A nanobody against Sphingorhabdus S-adenosyl-L-homocysteine hydrolase

An aspartate, held by the backbone of a glycine-rich nanobody loop, stood out on the helical binding site of this target, S-adenosyl-L-homocysteine hydrolase from Sphingorhabdus. All structures and changes in binding described here were computed, not measured.

The target sequence, possibly a single domain, was: MKKSTGGFAALAIAFSLVATPAQACWTNVEQDAARIANMNQMLMVSALRCRFGQHNFLDNYNRFIRNNNDVLSSQHHIIEGHYAKTAGHKAAFAELDKFMIGLSNYYGGGHGNPDCSKLEKLSHHLSKGRHDVESLAVLADEQVGVPRQAAQACSVNIAARR

The starting nanobody was: EVQLLESGGGEVQPGGSLRLSCAASGFTISDYYMSWYRQAPGKQREWVSTIFRGGGTIYAESVKGRFTISRDNAKNTLYLQMSSLRAEDTAVYYCAKSDFPFFFNPFGELLYWGQGTLVTVKP

Structure prediction before any mutation:
Amino acid sequence: MKKSTGGFAALAIAFSLVATPAQACWTNVEQDAARIANMNQMLMVSALRCRFGQHNFLDNYNRFIRNNNDVLSSQHHIIEGHYAKTAGHKAAFAELDKFMIGLSNYYGGGHGNPDCSKLEKLSHHLSKGRHDVESLAVLADEQVGVPRQAAQACSVNIAARR
Amino acid sequence: EVQLLESGGGEVQPGGSLRLSCAASGFTISDYYMSWYRQAPGKQREWVSTIFRGGGTIYAESVKGRFTISRDNAKNTLYLQMSSLRAEDTAVYYCAKSDFPFFFNPFGELLYWGQGTLVTVKP
Repeated sequence: MKKSTGGFAALAIAFSLVATPAQACWTNVEQDAARIANMNQMLMVSALRCRFGQHNFLDNYNRFIRNNNDVLSSQHHIIEGHYAKTAGHKAAFAELDKFMIGLSNYYGGGHGNPDCSKLEKLSHHLSKGRHDVESLAVLADEQVGVPRQAAQACSVNIAARR
Repeated sequence: EVQLLESGGGEVQPGGSLRLSCAASGFTISDYYMSWYRQAPGKQREWVSTIFRGGGTIYAESVKGRFTISRDNAKNTLYLQMSSLRAEDTAVYYCAKSDFPFFFNPFGELLYWGQGTLVTVKP
């Protein structure tokens, strides 16, 4: 009776098929919506912080919201639509919650906290009337950029090809 | 016809607990950001907590770890479970519904308010 001891245990490294980057990627339109939401969250969290100092801009922020609620709502709906496509309609509310809470925590944790006097000037400008999506997206890109949650682009940046 | 009716306020000793309720009618609470605010005597109304459409929650730093916002969608009712209560928590507490379904605004603009319920934490 001899036992054979020559079996190689194949180390099966299971490469799980991970969802492709394209399922998680953000279109240019979706990234602009994410930039606008990012700037809005930065302003909202900063208004909480700055309201007790010399550069209280809360009235400017409230006018911005009143005058631009339709465009802001449309941009948040685009982000929800991204999550509806990538996680399903049922999960999209929860994914938008995570997105917005993540932004609030980032700025509430002291990251990227602009000076209150700078934000008073920015919010004063934003409080003047209704802004179109293109104008808001340009400002948002200058002030905060695309948030980490939406950084994976689906397409090459046209400006980078030039 | 948006109606928000708060209840559950009362007197409590320091370290005690209370549960506030907000019965909502005229809308579905899970379609909106729902919040609790409070106003202490002589102070401005301040944000306490928000529950998001998907069930995510956020809290003011002063109440984090002591208060829990929740809802019962079947009863269309918002709750605030308060524990480890302090004298500084004495205030009229208000339930609030956002005017917008897609983003949060903690500053009282474009919100619908209830009548409030008084919480008194004895010295």

Numbering ran sequentially along each chain, without an antibody scheme. In the binder's CDR2 loop, Gly54, Gly55 and Gly56 hydrogen-bonded to that aspartate, target Asp97, while CDR3 laid phenylalanines across the target's helices. Each trial mutated the best nanobody so far, called the parent, and was compared with it.

Trial 1, Gly56Ile + Glu109Asp, was predicted to be deleterious. Ile56 packed against target Ile101, but the backbone bonds from binder positions 55 and 56 to Asp97 disappeared. The shorter Asp109 kept the salt bridge to target Arg66 and lost target Asn62. A branched side chain may have distorted the glycine loop.

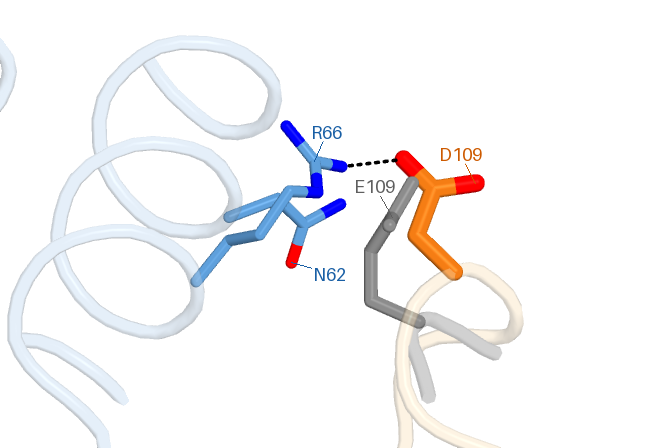
Glu109Asp is shown near target Asn62 and Arg66, with the old side chain gray, the new one orange and target residues blue. Each close-up shows one of several predicted models, with close polar atoms joined by dashes; some don't hold up in repeat predictions, and the text doesn't count them.

Trial 2, Phe52Arg + Leu110Tyr, underperformed badly in silico. Phe52 had rested against target Asp97 and Ile101, and Leu110 against target Arg66. The mutant could not be placed reliably, so its contacts offered no explanation.

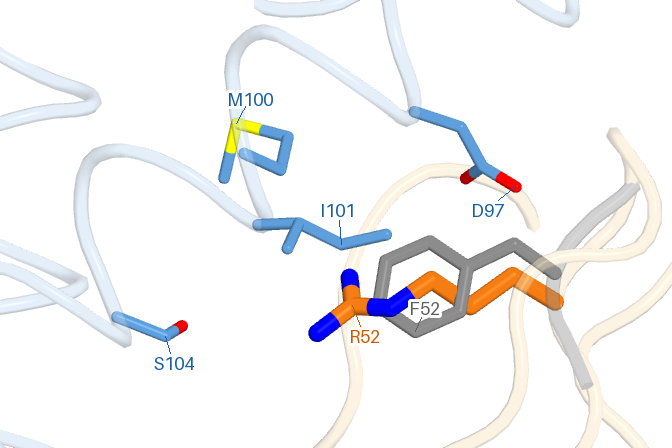
Phe52Arg is shown with target Asp97, Met100, Ile101 and Ser104.

Trial 3, Gly56Ser + Glu109Asp, was predicted to be neutral, and the parent stayed. Ser56 kept the backbone bond to target Asp97 and added a side-chain hydrogen bond, while Asp109 touched target Asn62 but lost the Arg66 salt bridge. A gain and a loss may have cancelled. Since only position 56 differed from trial 1, serine evidently suited it better than isoleucine.

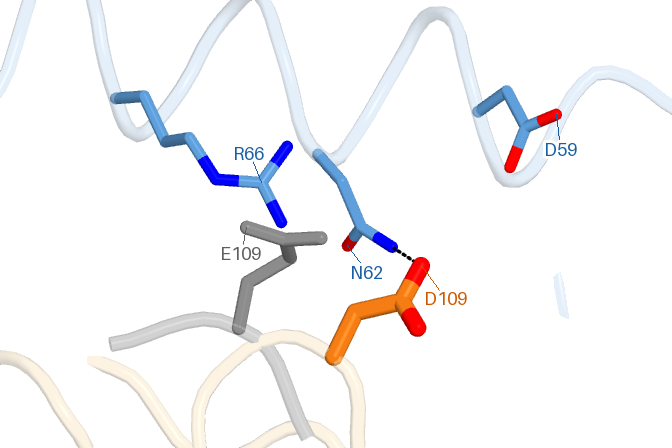
Glu109Asp is shown with target Asp59, Asn62 and Arg66.

In trial 4, Arg53Met + Gly55Arg, predicted affinity was lower. Methionine preserved the contact with target Phe93 but, being uncharged, gave up the salt bridge to target Glu80. Arg55 retained the backbone bond to Asp97. The lost charge pair was a plausible cause, although the whole binder also shifted.

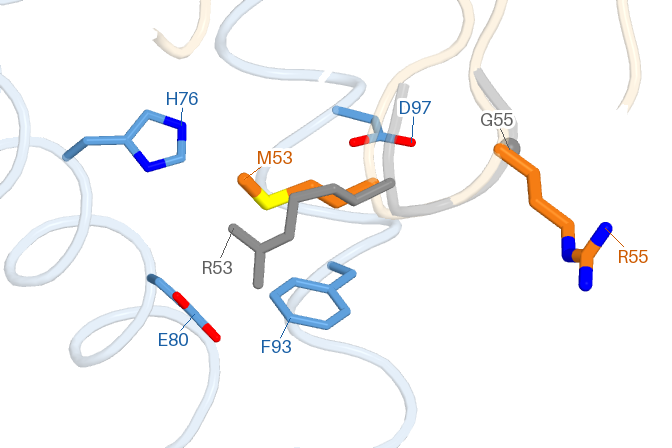
Arg53Met + Gly55Arg is shown with target His76, Glu80, Phe93 and Asp97.

Trial 5, Gly56Ser + Phe100Asn, was favored by the calculation. Serine again added a hydrogen bond to target Asp97, and Asn100 hydrogen-bonded to target Asn69, where phenylalanine had only packed. Each mutation gave a polar target residue a polar partner, and both were carried forward.

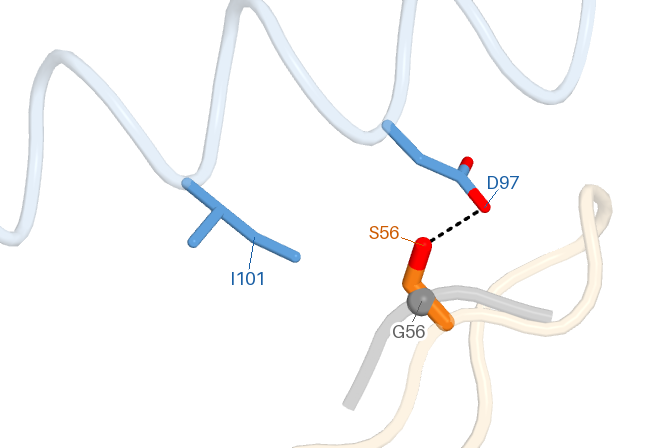
Gly56Ser is shown with target Asp97 and Ile101.

Trial 6, Gly54Asn + Phe102Gln, was far inferior by the score. In the parent, Gly54 bonded to target Asp97 and Phe102 lay against target Ser73 and His76. No trustworthy arrangement emerged for the mutant, and neither mutation could be singled out.

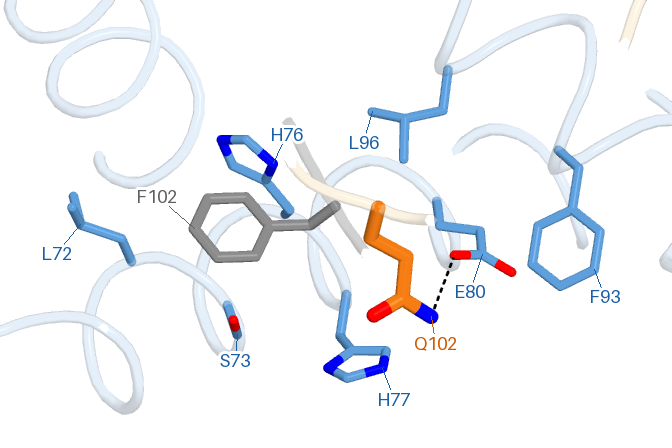
Phe102Gln is shown with target residues including Ser73, His76, His77 and Glu80.

Trial 7, Gly54Ile, was strongly disfavored by the calculation. Ile54 kept its backbone bond and gained packing against target Ala94 and Asp97. However, binder Gly55 and Ser56 lost their backbone bonds to Asp97, and Arg53 lost its salt bridge to target Glu80. New bonds to Asp97 from binder Tyr33 and Arg53 did not compensate, suggesting that the loop's original shape depended on glycine here.

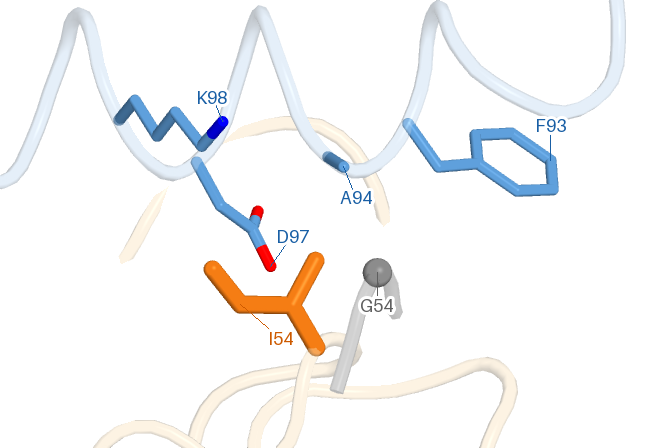
Gly54Ile is shown with target Phe93, Ala94, Asp97 and Lys98.

Trial 8, Asp99Lys, outperformed the parent in silico and was kept. Neither residue touched the target consistently. Elsewhere, binder Asn105 and Glu109 gained contact with target Ile65, while binder Ile58 left target Ile101. The charge reversal may have acted through loop shape or longer-range electrostatics, but the contacts did not settle this.

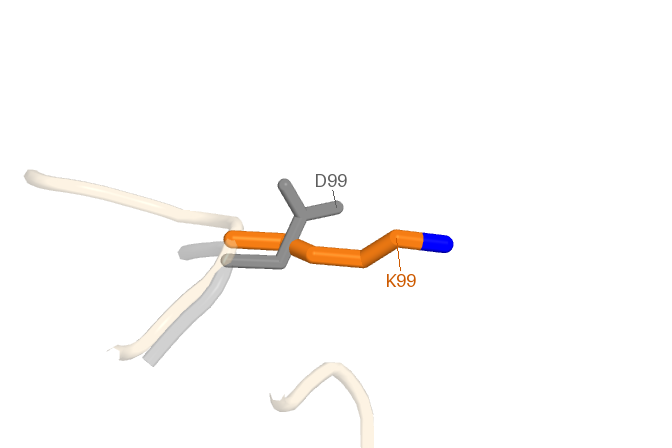
Asp99Lys is shown with no target residue near enough to draw.

With trial 9, Phe107Thr, predicted affinity was much lower. The ring had nestled among target Met44, Ala47, Leu48, Leu58 and Tyr61. Of these, threonine reached only Leu58, and its new hydrogen bond to target Asn62 was probably a poor exchange for burying so much nonpolar surface.

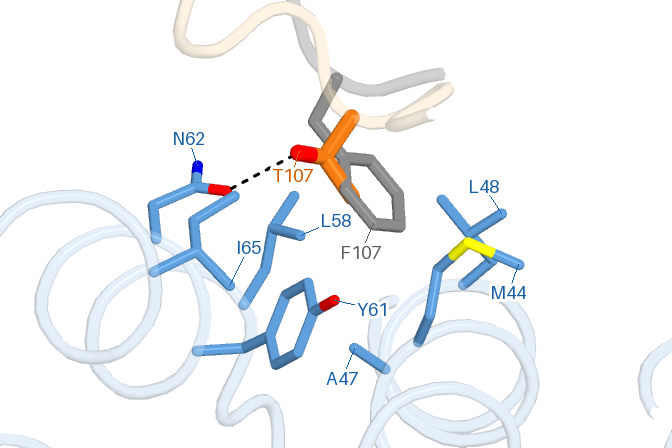
Phe107Thr is shown with target Met44, Ala47, Leu48, Leu58, Tyr61, Asn62 and Ile65.

Trial 10, Asn100Thr + Phe102Leu, was inferior by the score. In this parent, Asn100 hydrogen-bonded to target Asn69 and Ser73, whereas threonine bonded only to Ser73. Phe102 had spanned target Ser73, His76, His77 and Glu80, and leucine likewise kept only Ser73. Either retreat could have been responsible.

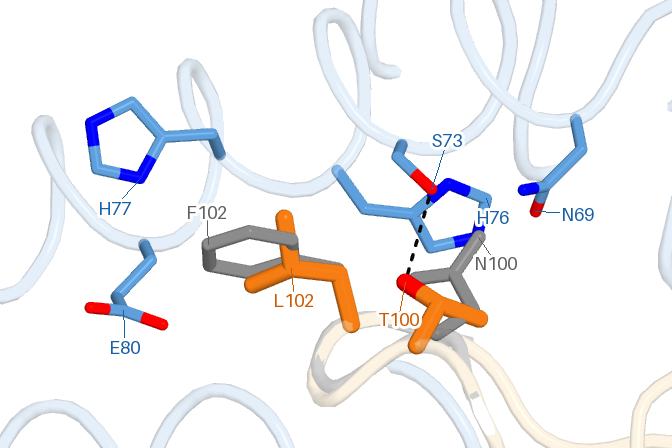
Asn100Thr + Phe102Leu is shown with target Asn69, Ser73, His76, His77 and Glu80.

Trial 11, Asn100Phe, underperformed in silico. Restoring the original ring replaced the hydrogen bonds to target Asn69 and Ser73 with packing against Asn69. This reversal isolated position 100 and supported the idea that asparagine had contributed in trial 5.

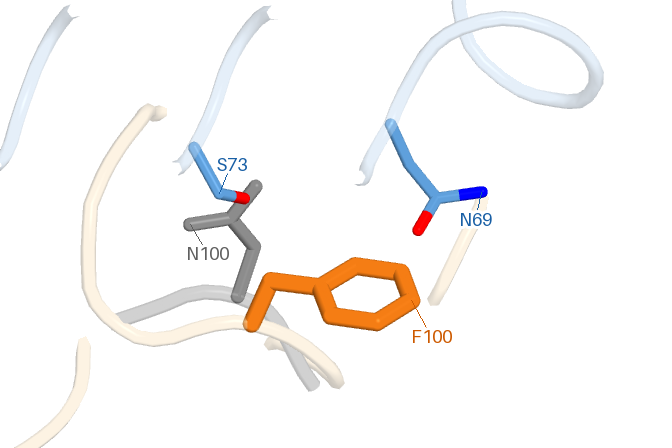
Asn100Phe is shown with target Asn69 and Ser73.

Trial 12, Pro101Gly + Phe102Asn, was predicted to be beneficial and became the parent. Asn102 gave up the ring's contacts with target His77 and Glu80, but hydrogen-bonded to the side chain and backbone of target Ser73 and, through its own backbone, to target His76. Binder Asn100 now only packed against Ser73. Position 101 made no lasting contact before or after, though glycine may have freed the loop to form the new bonds. The credit belonged to the pair.

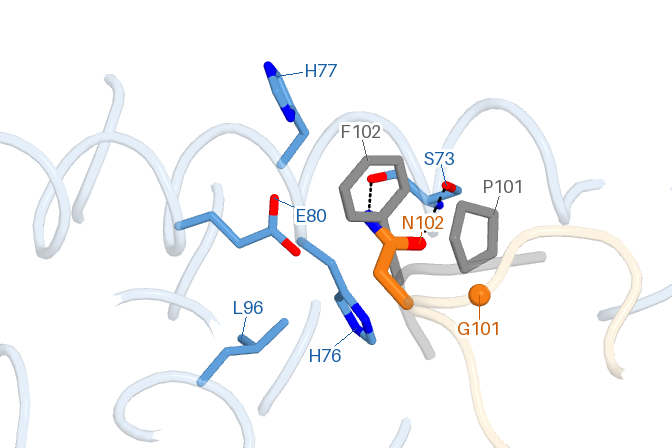
Pro101Gly + Phe102Asn is shown with target Ser73, His76, His77, Glu80 and Leu96.

Trial 13, Phe107Trp, was predicted to be strongly deleterious. The larger ring reached target Arg51 but lost Met44, and neighboring binder Pro106 lost target Leu48. Together with the threonine result, this suggested a hydrophobic pocket sized for phenylalanine.

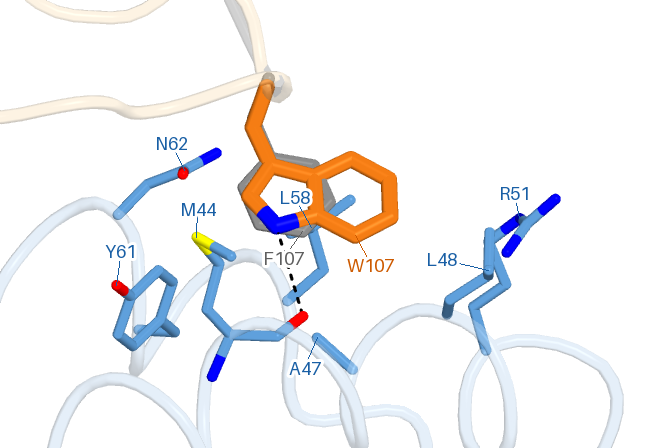
Phe107Trp is shown with target residues including Met44, Leu48, Arg51 and Tyr61.

For trial 14, Leu110His, predicted affinity was far lower. Leucine had touched target Ile65 and Asn69, and histidine kept only Asn69. Binder Asn105 also left Ile65, so the more polar ring probably covered this nonpolar spot poorly.

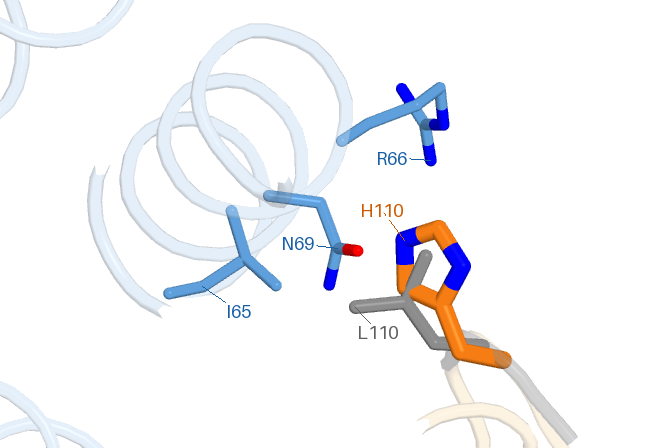
Leu110His is shown with target Ile65, Arg66 and Asn69.

Trial 15, Phe52His + Asn105Phe, was heavily disfavored by the calculation. Phe52 had packed against target Asp97 and Ile101, and Asn105 against target Ile65, but the mutant's placement was too uncertain to interpret. Both replacements of Phe52 had now ended this way, although each came with another mutation.

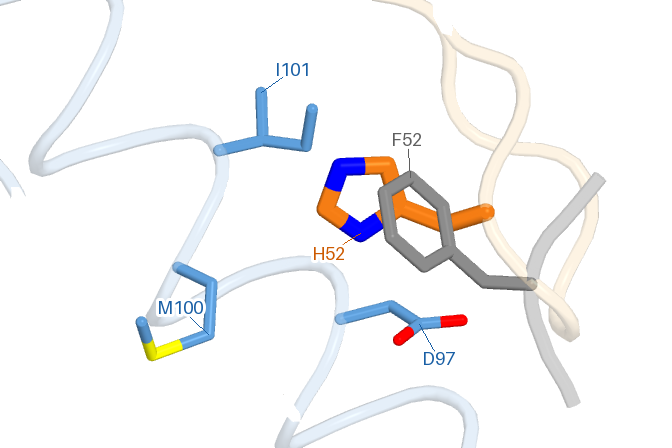
Phe52His is shown with target Asp97, Met100 and Ile101.

Trial 16, Phe103Leu + Leu110Asp, greatly underperformed in silico. Leu103 kept target Asn69 and Leu72 but lost Ile65 and His76, while Asp110 only grazed the surface that leucine had covered. Binder Asn105 gained a hydrogen bond to target Asn62, yet both it and Glu109 lost Ile65. Uncovering that isoleucine was again a likely cost.

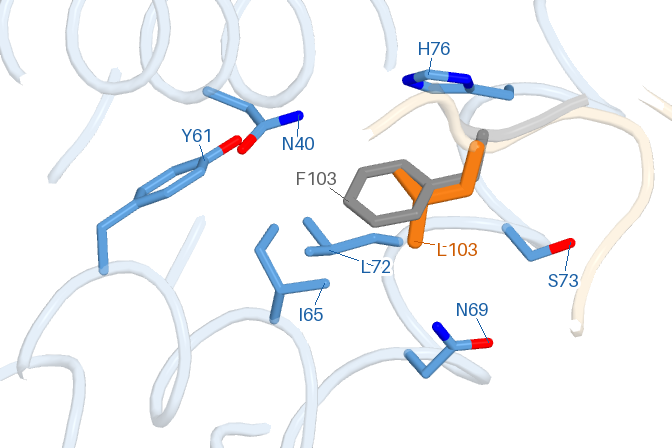
Phe103Leu is shown with target residues including Ile65, Asn69, Leu72 and His76.

The best design came from trial 12, carried Gly56Ser + Asp99Lys + Phe100Asn + Pro101Gly + Phe102Asn, and was far superior to the start by the score, with a confidently predicted interface.

Its sequence was: EVQLLESGGGEVQPGGSLRLSCAASGFTISDYYMSWYRQAPGKQREWVSTIFRGGSTIYAESVKGRFTISRDNAKNTLYLQMSSLRAEDTAVYYCAKSKNGNFFNPFGELLYWGQGTLVTVKP

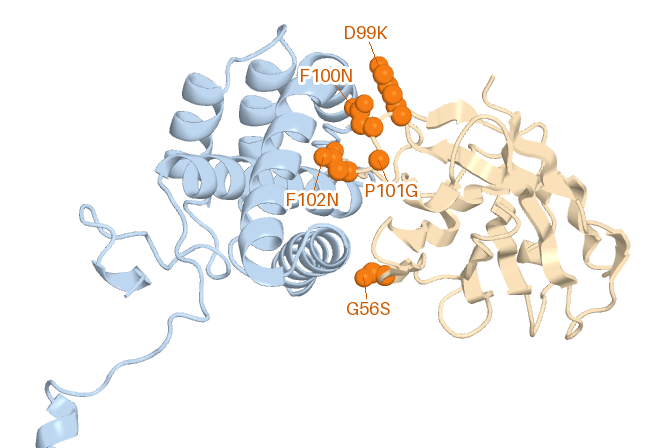
The final complex is shown with the target pale blue, the binder pale orange and the changed side chains as orange spheres.

In CDR2, the predictions favored a compact Gly54, Gly55 and Ser56 turn around target Asp97, flanked by Phe52 against target Ile101 and Arg53 paired with target Glu80. In CDR3, they favored asparagines at 100 and 102 facing the target's polar Asn69, Ser73 and His76, with glycine between them and lysine at 99. The nonpolar surface was best served by binder Phe107 in its pocket and by Phe103 and Leu110 over target Ile65, with Glu109 reaching target Arg66 nearby. The calculations argued against isoleucine in the CDR2 turn, a smaller or larger residue at 107 and polar residues at 110, and, less certainly because those mutations came in pairs, against replacing Phe52, Arg53 or Phe103.